# Tropinone reductase I and a nanobody: mutation notebook

Target, tropinone reductase I from Pentapetalae (possibly one domain of it): MAQEGNGNSSRCSSHNGDNGNRWSLQGMTALVTGGTKGIGHAVVEELARLGATVYTCSRNEAEINECLKDWKSKGFRVAGSACDVSSKSEREKLMFAVSSVFHGKLNILVSLTRP

Starting binder, a nanobody (VHH), with both chains numbered sequentially as shown: QVQLVESGGGLVQAGGSLRLSCAVSGRTFSTLDMGWFRQAPGKEREFVAGIGRGDGSTYVADSAKGRFTISRDNAKNSVYLQMDSLKPEDTALYYCAALDIYFTEIQRDPSLYSYWGQGTQVTVSS

Predicted structure:
């Protein structure tokens, strides 16, 4: 789920910032669990396209590496690691890594439920 | 269980060259980003050069730009630092380090690197 700015070329409809047609998550940080396929993948791309720095994870390390390679070619600022979010110890390691990467500042969390 | 073993350090005259090697075992090398860091006596560990997995993109610190080249050989599970035009201020203990979080940009912050070698000494005499 992405935070989105105001529509382009609209008159004074902004909800945050009064600089007119600002569309930006620049400076925002996000964690998206399950970001290598489906809705999660789309969320990562949209958040990154809007300027957010995104950390993502999935159980499948090969999928992480393929997605990150693709996102690198698109100029997105993304980080990723393997994580089985059903494991408490792996979730704790993930949150430690996320905190380290974002210097303690996480603005957006998208937690996708696994089947 | 991941092991990084540096080699190739030594004593060299200013203007000379050295090639450092780092052999990586205990983990799939192709899924690691690699970096070289150095630490001179009394100074903090500093980034020298990094190389990404996948497309092998590189970044070299300004102090070494044009003189040092980083490369990797995934078949040999190794990363290399070619150091040319060496200066006395390049004298330091050189560390190989590995980063298992995949970033789209090369990371220069040593605190993000999970695995470290023991270091190989480079001494440049004037």
């Amino acid at each position: 789920m992405a935070q989105e700015g105001n529509g382009n070329s609209s008159r004074c409809s902004s909800h945050n910032g009064d600089n007119g047609n600002r569309w930006s998550l620049q400076g925002m940080t996000a964690l998206v669990t399950g970001g290598t396929k489906g809705i999660g993948h789309a969320v990562v791309e949209e958040l990154a396209r809007l300027g957010a720095t995104v950390y993502t994870c999935s159980r499948n390390e090969a999928e992480i590496n393929e997605c990150l390679k693709d996102w690198k070619s698109k100029g997105f600022r993304v980080a990723g690691s393997a994580c089985d979010v059903s494991s408490k110890s792996e979730r704790e390691k993930l949150m430690f890594a996320v905190s380290s990467v974002f210097h303690g500042k996480l603005n957006i969390l998208v937690s996708l439920t696994r089947p | 269980q991941v092991q990084l073993v540096e080699s190739g350090g030594g004593l060299v005259q200013a203007g000379g060259s050295l090639r450092l090697s780092c052999a990586v075992s205990g983990r799939t090398f192709s899924t690691l980003d690699m970096g070289w860091f150095r630490q001179a006596p009394g100074k903090e560990r500093e980034f020298v050069a990094g190389i990404g997995r996948g497309d092998g993109s590189t970044y070299v610190a300004d102090s070494a730009k044009g003189r040092f080249t980083i490369s990797r050989d995934n078949a040999k599970n190794s990363v290399y630092l070619q150091m040319d035009s060496l200066k006395p201020e390049d004298t330091a203990l050189y560390y190989c380090a590995a980063l298992d979080i995949y970033f789209t940009e090369i990371q220069r912050d040593p605190s993000l690197y999970s695995y470290w070698g023991q270091g190989t000494q480079v001494t440049v005499s004037s």

Every structure and every binding effect described here was computed from predicted structures; none was measured.

## Tyr102Val and Thr104Phe

The first mutant changed two CDR3 residues of the starting design, which served as the baseline. Its predicted affinity was much lower, so the baseline stayed as it was. In the baseline, binder Tyr102 lay against target Asn65 and Leu68, and its backbone hydrogen-bonded to the backbone of Gly80. Binder Thr104 packed against Trp71, Lys72 and Val78, its side chain hydrogen-bonded to the backbone of Phe76 and Val78, and its own backbone paired with that of Val78. The mutant's placement on the target could not be predicted with confidence, so its new contacts are unknown. Phe has no hydroxyl with which to replace the Thr side chain's hydrogen bonds, which may be part of the cost.

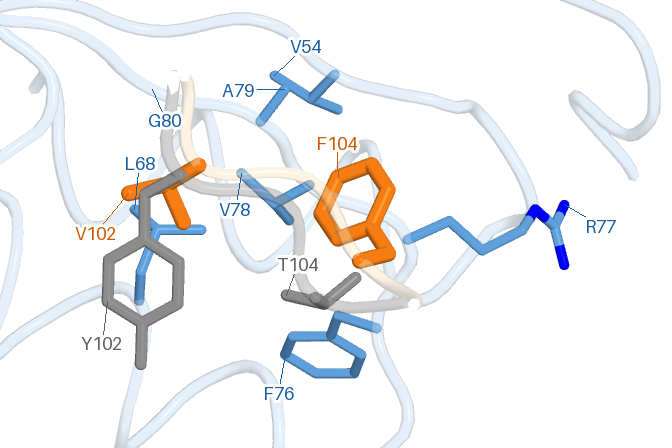
Close-up of Thr104Phe and Tyr102Val, with the mutant laid onto the baseline pose, near target Leu68, Phe76, Val78 and Gly80; old side chains are gray, new ones orange and target residues blue. These views use one predicted model apiece and draw its polar contacts as dashes; the description keeps to bonds found in a majority of the models.

## Asp55Gly and Ile101Val

This mutant paired a CDR2 mutation, Asp55Gly, with a CDR3 mutation, Ile101Val. Computed binding went down by a large margin, and the starting design remained the baseline. Asp55 had formed a salt bridge with target Lys72, while Ile101 had packed against target Tyr55. Gly has no side chain to carry a charge, so the partner of Lys72 was removed; that probably hurt. Val is only slightly smaller than Ile and equally apolar. No reliable pose emerged for the pair, so the two effects cannot be separated.

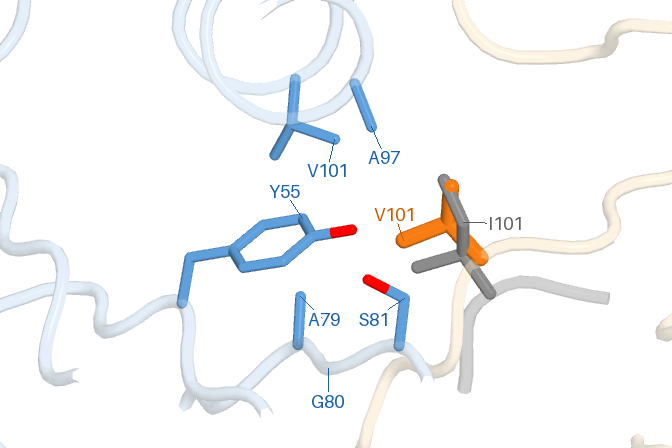
Close-up of Ile101Val near target Tyr55, Ala79, Ala97 and Val101.

## Phe103Thr and Leu112Asn

Here two apolar CDR3 residues were replaced by polar ones. The mutant was inferior by the score, a plain loss rather than a collapse, and it was not carried forward. Phe103 had packed on target Ala79 and Val101; Thr103 kept only Ala79. Leu112 had packed on Ser100 and Val101; Asn112 instead hydrogen-bonded to Ser100. Nearby, binder Tyr102 gained packing and a hydrogen bond with target Glu61, yet the total still fell. The likely reason is lost apolar contact at Val101, which both original side chains had touched.

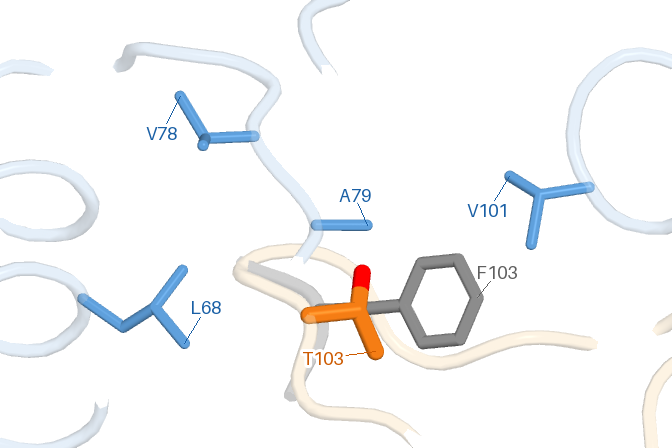
Close-up of Phe103Thr near target Leu68, Val78, Ala79 and Val101.

## Ile101Arg and Glu105Ser

Both mutations were again in CDR3, tested on the unchanged starting design. Predicted affinity was far lower, and the baseline held. Ile101 had packed on target Tyr55, and Glu105 had rested against target Arg77. Ile101Arg put a long, charged side chain where a compact apolar one had been, and Glu105Ser removed a negative charge beside a positive target residue. Either change could plausibly hurt, but the model gave no dependable placement, so the contacts cannot show which mattered more.

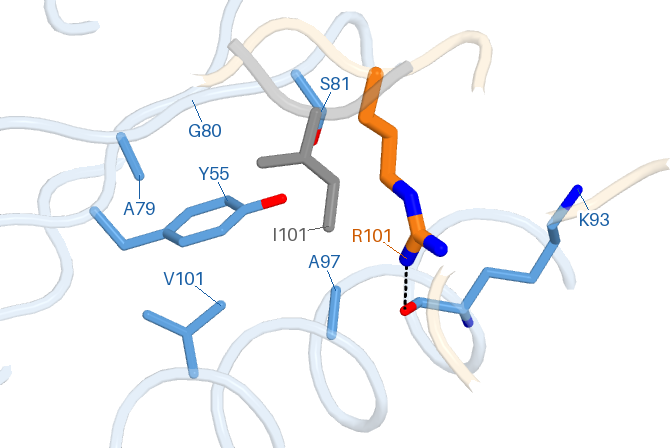
Close-up of Ile101Arg near target Tyr55, Lys93, Ala97 and Val101.

## Asp55Glu and Thr104Ser

Both mutations were conservative: Asp55Glu in CDR2 lengthened an acid, and Thr104Ser in CDR3 removed a methyl group but kept the hydroxyl. Even so, computed binding dropped sharply, and the mutant was set aside. In the baseline, Asp55 formed its salt bridge with target Lys72, and Thr104 combined packing on Trp71, Lys72 and Val78 with hydrogen bonds to the backbone of Phe76 and Val78. The predicted pose was lost. Since the new residues keep the charge and the hydroxyl, the known contacts do not explain so large a fall.

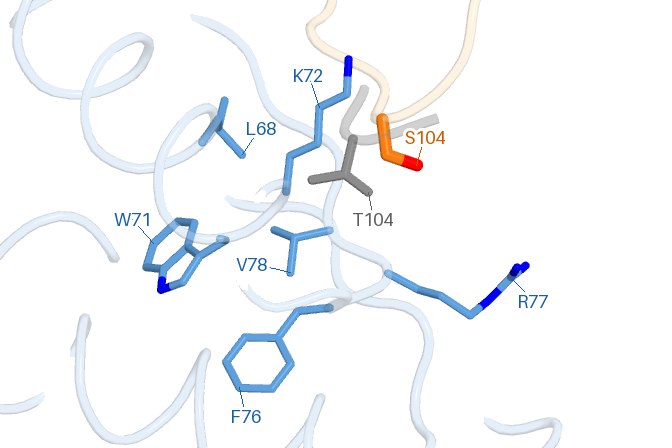
Close-up of Thr104Ser near target Trp71, Lys72, Phe76 and Val78.

## Arg27Leu and Tyr102Leu

This mutant joined a CDR1 mutation, Arg27Leu, to a CDR3 mutation, Tyr102Leu. By the score it was inferior to the baseline, which was kept. Arg27 had formed a salt bridge with target Glu61, and Leu27 made no lasting contact with the target. Leu102, by contrast, still packed on Asn65 and Leu68, added Ile64 and Gly80, and kept the backbone hydrogen bond to Gly80. The lost charge pair at Glu61 is the likelier cause, though the two mutations were not tested apart.

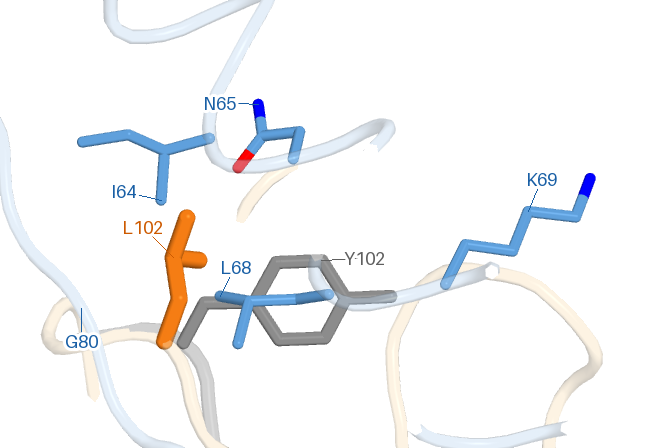
Close-up of Tyr102Leu near target Ile64, Asn65, Leu68 and Gly80.

## Tyr102Phe and Glu105Asp

Two mild CDR3 mutations were combined here. Predicted affinity was essentially unchanged, and the starting design was retained. Phe102 kept the backbone hydrogen bond to Gly80 and the packing on Leu68; it lost Asn65 but gained Ile64, Ala79 and Gly80. Asp105 formed a salt bridge with target Arg77, where Glu105 had only packed. Phe preserves the aromatic ring of Tyr without its hydroxyl, which may be why the change was tolerated. The new salt bridge brought no visible net benefit.

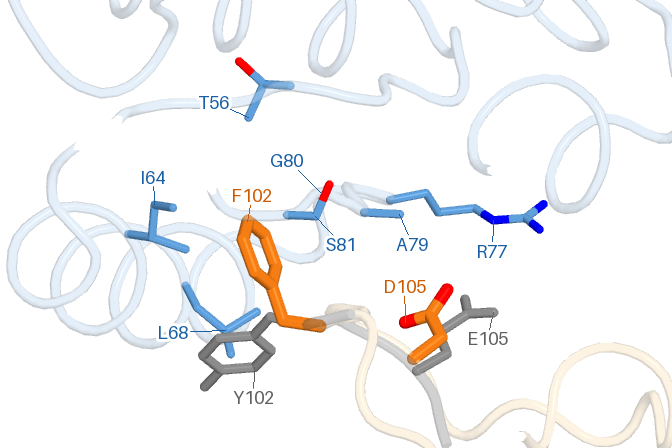
Close-up of Tyr102Phe and Glu105Asp near target Ile64, Leu68, Arg77 and Gly80.

## Ser57Glu and Tyr102Phe

Tyr102Phe appeared again, this time with Ser57Glu in CDR2. Predicted affinity was higher, and this mutant became the new baseline. Ser57 had hydrogen-bonded to target Lys72; Glu57 packed on Lys72 and formed a salt bridge with it. At the same time, Asp55 lost its own salt bridge with that lysine. Phe102 packed on Glu61, Ile64, Asn65, Leu68 and Gly80, keeping its backbone hydrogen bond to Gly80. Ile101 gained contact with Ala97, and the backbone of Thr104 gained a hydrogen bond to Lys72. A negative side chain facing a lysine is a sensible source of the gain, but the broader packing of Phe102 may share in it.

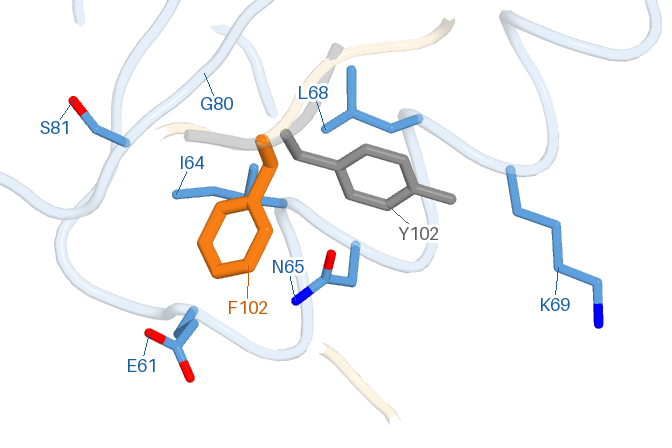
Close-up of Tyr102Phe near target Glu61, Ile64, Asn65 and Leu68.

## Asp100His and Glu105Trp

Two CDR3 mutations were added to the new baseline. Computed binding went up, and both were carried forward. Residue 100 made no lasting contact with the target either as Asp or as His. Glu105, which in this baseline only brushed target Arg77, became a Trp that packed on Thr53, Arg77 and Val78. Some contacts vanished: Ile101 with Ala97, Phe102 with Leu68, and the Thr104 backbone hydrogen bond to Lys72. The large aromatic surface of Trp105 probably outweighed them, although the contribution of His100 was not isolated.

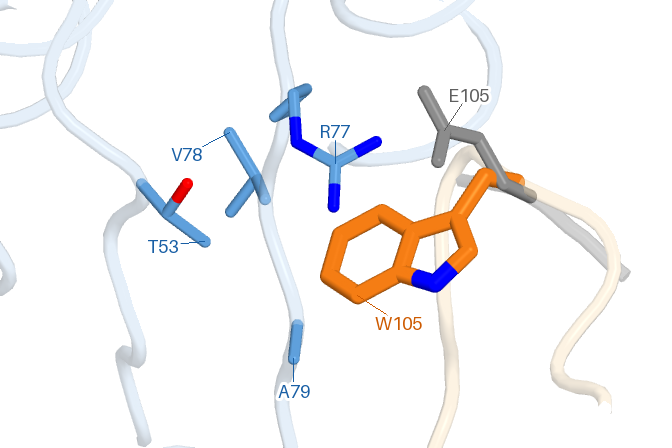
Close-up of Glu105Trp near target Thr53, Arg77, Val78 and Ala79.

## Arg27His and Thr104Lys

This mutant altered CDR1 and CDR3 of the improved baseline. It was far inferior by the score, and neither mutation was kept. Arg27 had been holding its salt bridge with target Glu61. Thr104 packed on Leu68, Trp71, Lys72 and Val78, with its hydrogen bonds to the backbone of Phe76 and Val78 intact. The prediction gave no trustworthy pose for the mutant. Lys104 would bring a positive charge close to target Lys72, so repulsion is a plausible contributor.

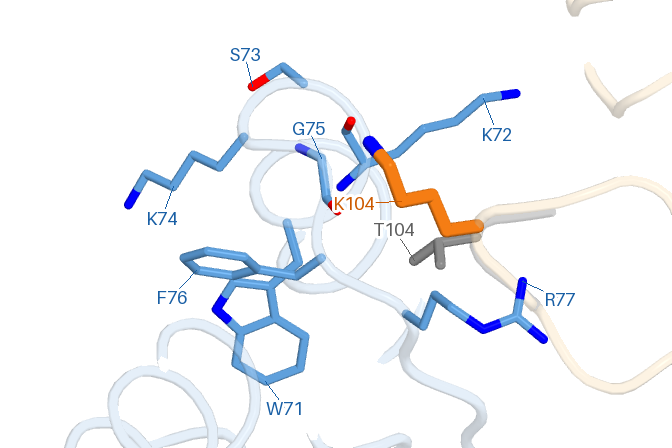
Close-up of Thr104Lys, with the mutant laid onto the baseline pose, near target Trp71, Lys72, Phe76 and Arg77.

## Phe102Leu and Thr104Lys

Thr104Lys returned with a different CDR3 partner, Phe102Leu. Once more the predicted affinity was much lower, and the baseline did not move. Phe102 had packed on target Glu61, Ile64 and Asn65 and hydrogen-bonded through its backbone to Gly80; Thr104 had the same contacts as in the previous comparison. No confident placement was recovered. Lys104 has now accompanied a large loss beside two different partners, which again fits an unwelcome positive charge near Lys72, but neither mutant tested it alone.

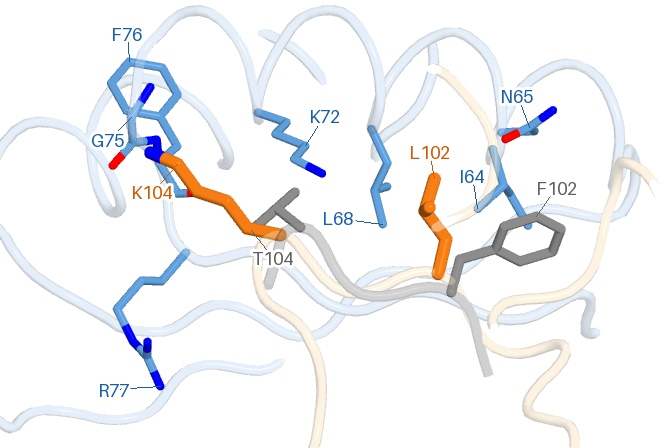
Close-up of Thr104Lys and Phe102Leu, with the mutant laid onto the baseline pose, near target Ile64, Asn65, Lys72 and Phe76.

## Gly54Asp and Ser111Ala

Gly54Asp introduced an acid in CDR2, while Ser111Ala removed a hydroxyl in CDR3. The result was superior by the score, and the mutant became the baseline. Gly54 had made no lasting target contact; Asp54 packed on target Lys69. Asp55 next door regained its salt bridge with Lys72 and packed on it as well, while Glu57 remained nearby. Residue 111 did not touch the target before or after. More negative charge beside two lysines is the probable reason, with any contribution from Ala111 unresolved.

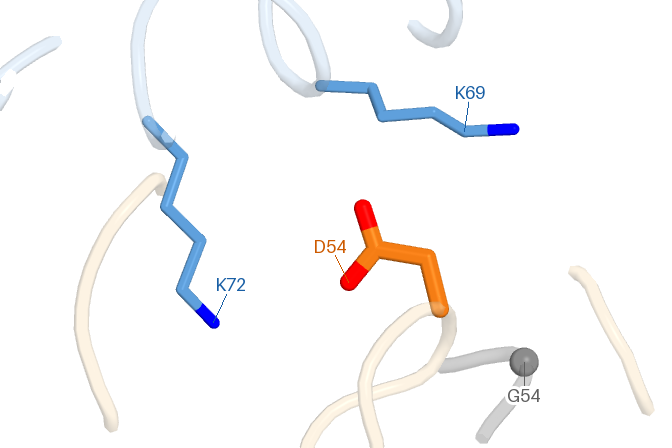
Close-up of Gly54Asp near target Lys69 and Lys72.

## Phe102Ser and Phe103Ile

This mutant replaced two neighbouring aromatic residues in CDR3. Computed binding fell steeply, and the baseline was left in place. Phe102 had packed on target Glu61, Ile64, Asn65 and Gly80; Ser102 kept the backbone hydrogen bond to Gly80 and gained one to Asn65, but lost the packing. Phe103 had covered Ala79 and Val101, whereas Ile103 reached only Ala79. Trp105 picked up both Ala79 and Val101, and Asp55 stopped packing on Lys72. The loss of aromatic surface at two adjacent positions probably exceeded what Trp105 recovered.

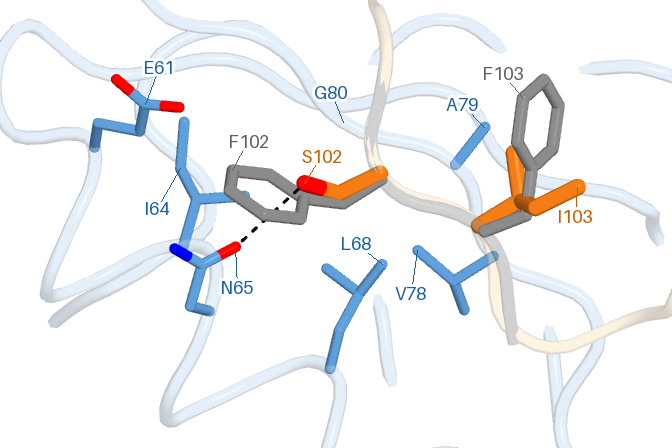
Close-up of Phe102Ser and Phe103Ile near target Glu61, Ile64, Ala79 and Gly80.

## Phe102Gln and Phe103Leu

The same two positions were changed again, now to Gln and Leu. Predicted affinity was again far lower, and the mutant was dropped. Gln102 kept the backbone hydrogen bond to Gly80 but packed only on Leu68, giving up Glu61, Ile64, Asn65 and the packing on Gly80. Leu103 held Ala79 and lost Val101, which Trp105 then contacted. A polar, non-aromatic side chain at 102 appears to be a poor substitute for Phe, although the change at 103 may have added to the loss.

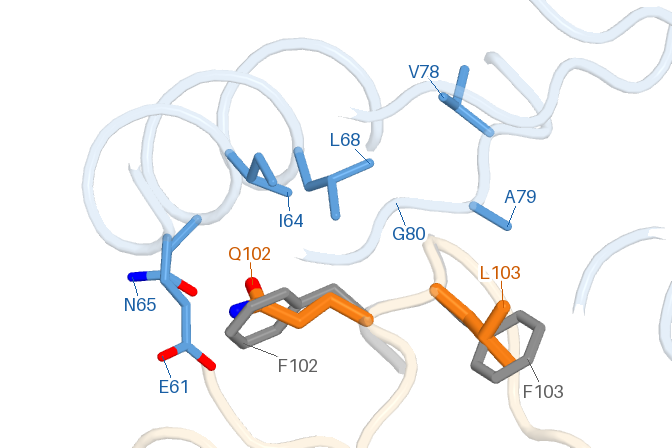
Close-up of Phe102Gln and Phe103Leu near target Glu61, Ile64, Leu68 and Ala79.

## Arg53Lys and Phe103Leu

Phe103Leu was paired here with Arg53Lys in CDR2, leaving Phe102 intact. The mutant was inferior by the score, though less severely than the last one, and the baseline was kept. Arg53 had packed on and hydrogen-bonded to target Asn65; Lys53 hardly reached it. Leu103 again kept Ala79 and lost Val101. Trp105 gained both of those residues, while Ile101 let go of Tyr55. Weaker contact at Asn65 and the smaller side chain at 103 are both reasonable causes, and they cannot be separated.

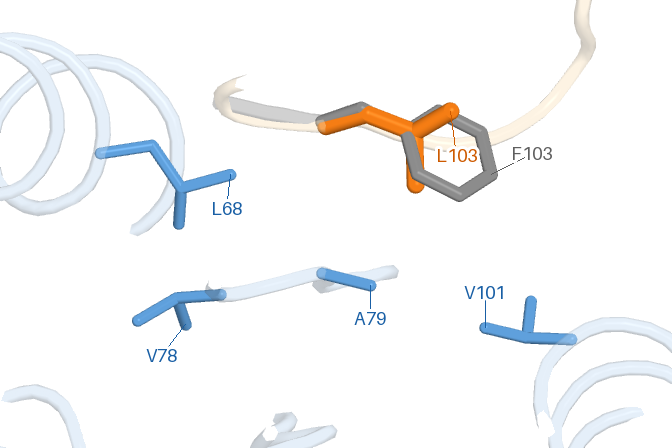
Close-up of Phe103Leu near target Leu68, Val78, Ala79 and Val101.

## The final design

The overall best was the mutant that introduced Gly54Asp and Ser111Ala. It also carries Ser57Glu, Asp100His, Tyr102Phe and Glu105Trp, and its predicted affinity is far higher than that of the starting design.

Final binder sequence: QVQLVESGGGLVQAGGSLRLSCAVSGRTFSTLDMGWFRQAPGKEREFVAGIGRDDGETYVADSAKGRFTISRDNAKNSVYLQMDSLKPEDTALYYCAALHIFFTWIQRDPALYSYWGQGTQVTVSS

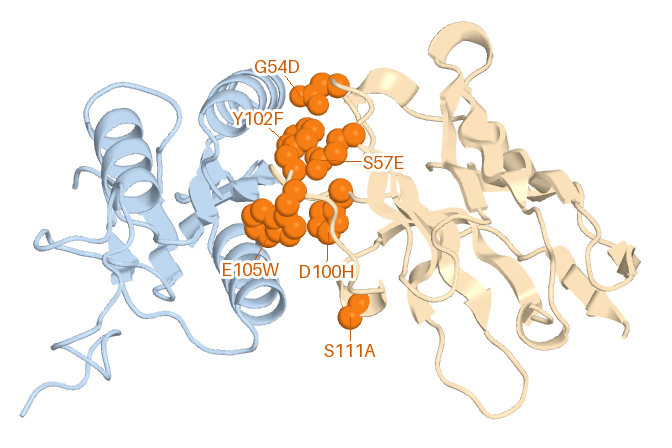
The whole final complex, with the target pale blue, the binder pale orange and the side chains that differ from the start shown as orange spheres.

## What this target wants from a binder

The predictions favor a CDR3 with an apolar, largely aromatic face. Phe suits position 102, beside target Glu61, Ile64 and Asn65; Val, Leu, Ser and Gln there all came with losses, though always alongside another mutation. Phe also suits position 103, where Thr, Ile and Leu each lost contact with Val101. Trp at 105 covers Thr53, Arg77 and Val78. Ile101 against Tyr55 and Leu112 against Ser100 and Val101 are best left apolar.

Thr104 looks the least replaceable: Phe, Ser and Lys all accompanied large predicted losses, even though Ser keeps the hydroxyl. It is safest unchanged.

Around that core, charge should complement the target. Acids at 54, 55 and 57 suit Lys69 and Lys72, and Arg27 suits Glu61. Arg53 is favored over Lys for reaching Asn65. The predictions advise against placing positive charge near Lys72, polar side chains at 102 or 103, or smaller replacements for Phe103. Because every mutant carried two mutations, these are preferences for each position, not separately proven effects.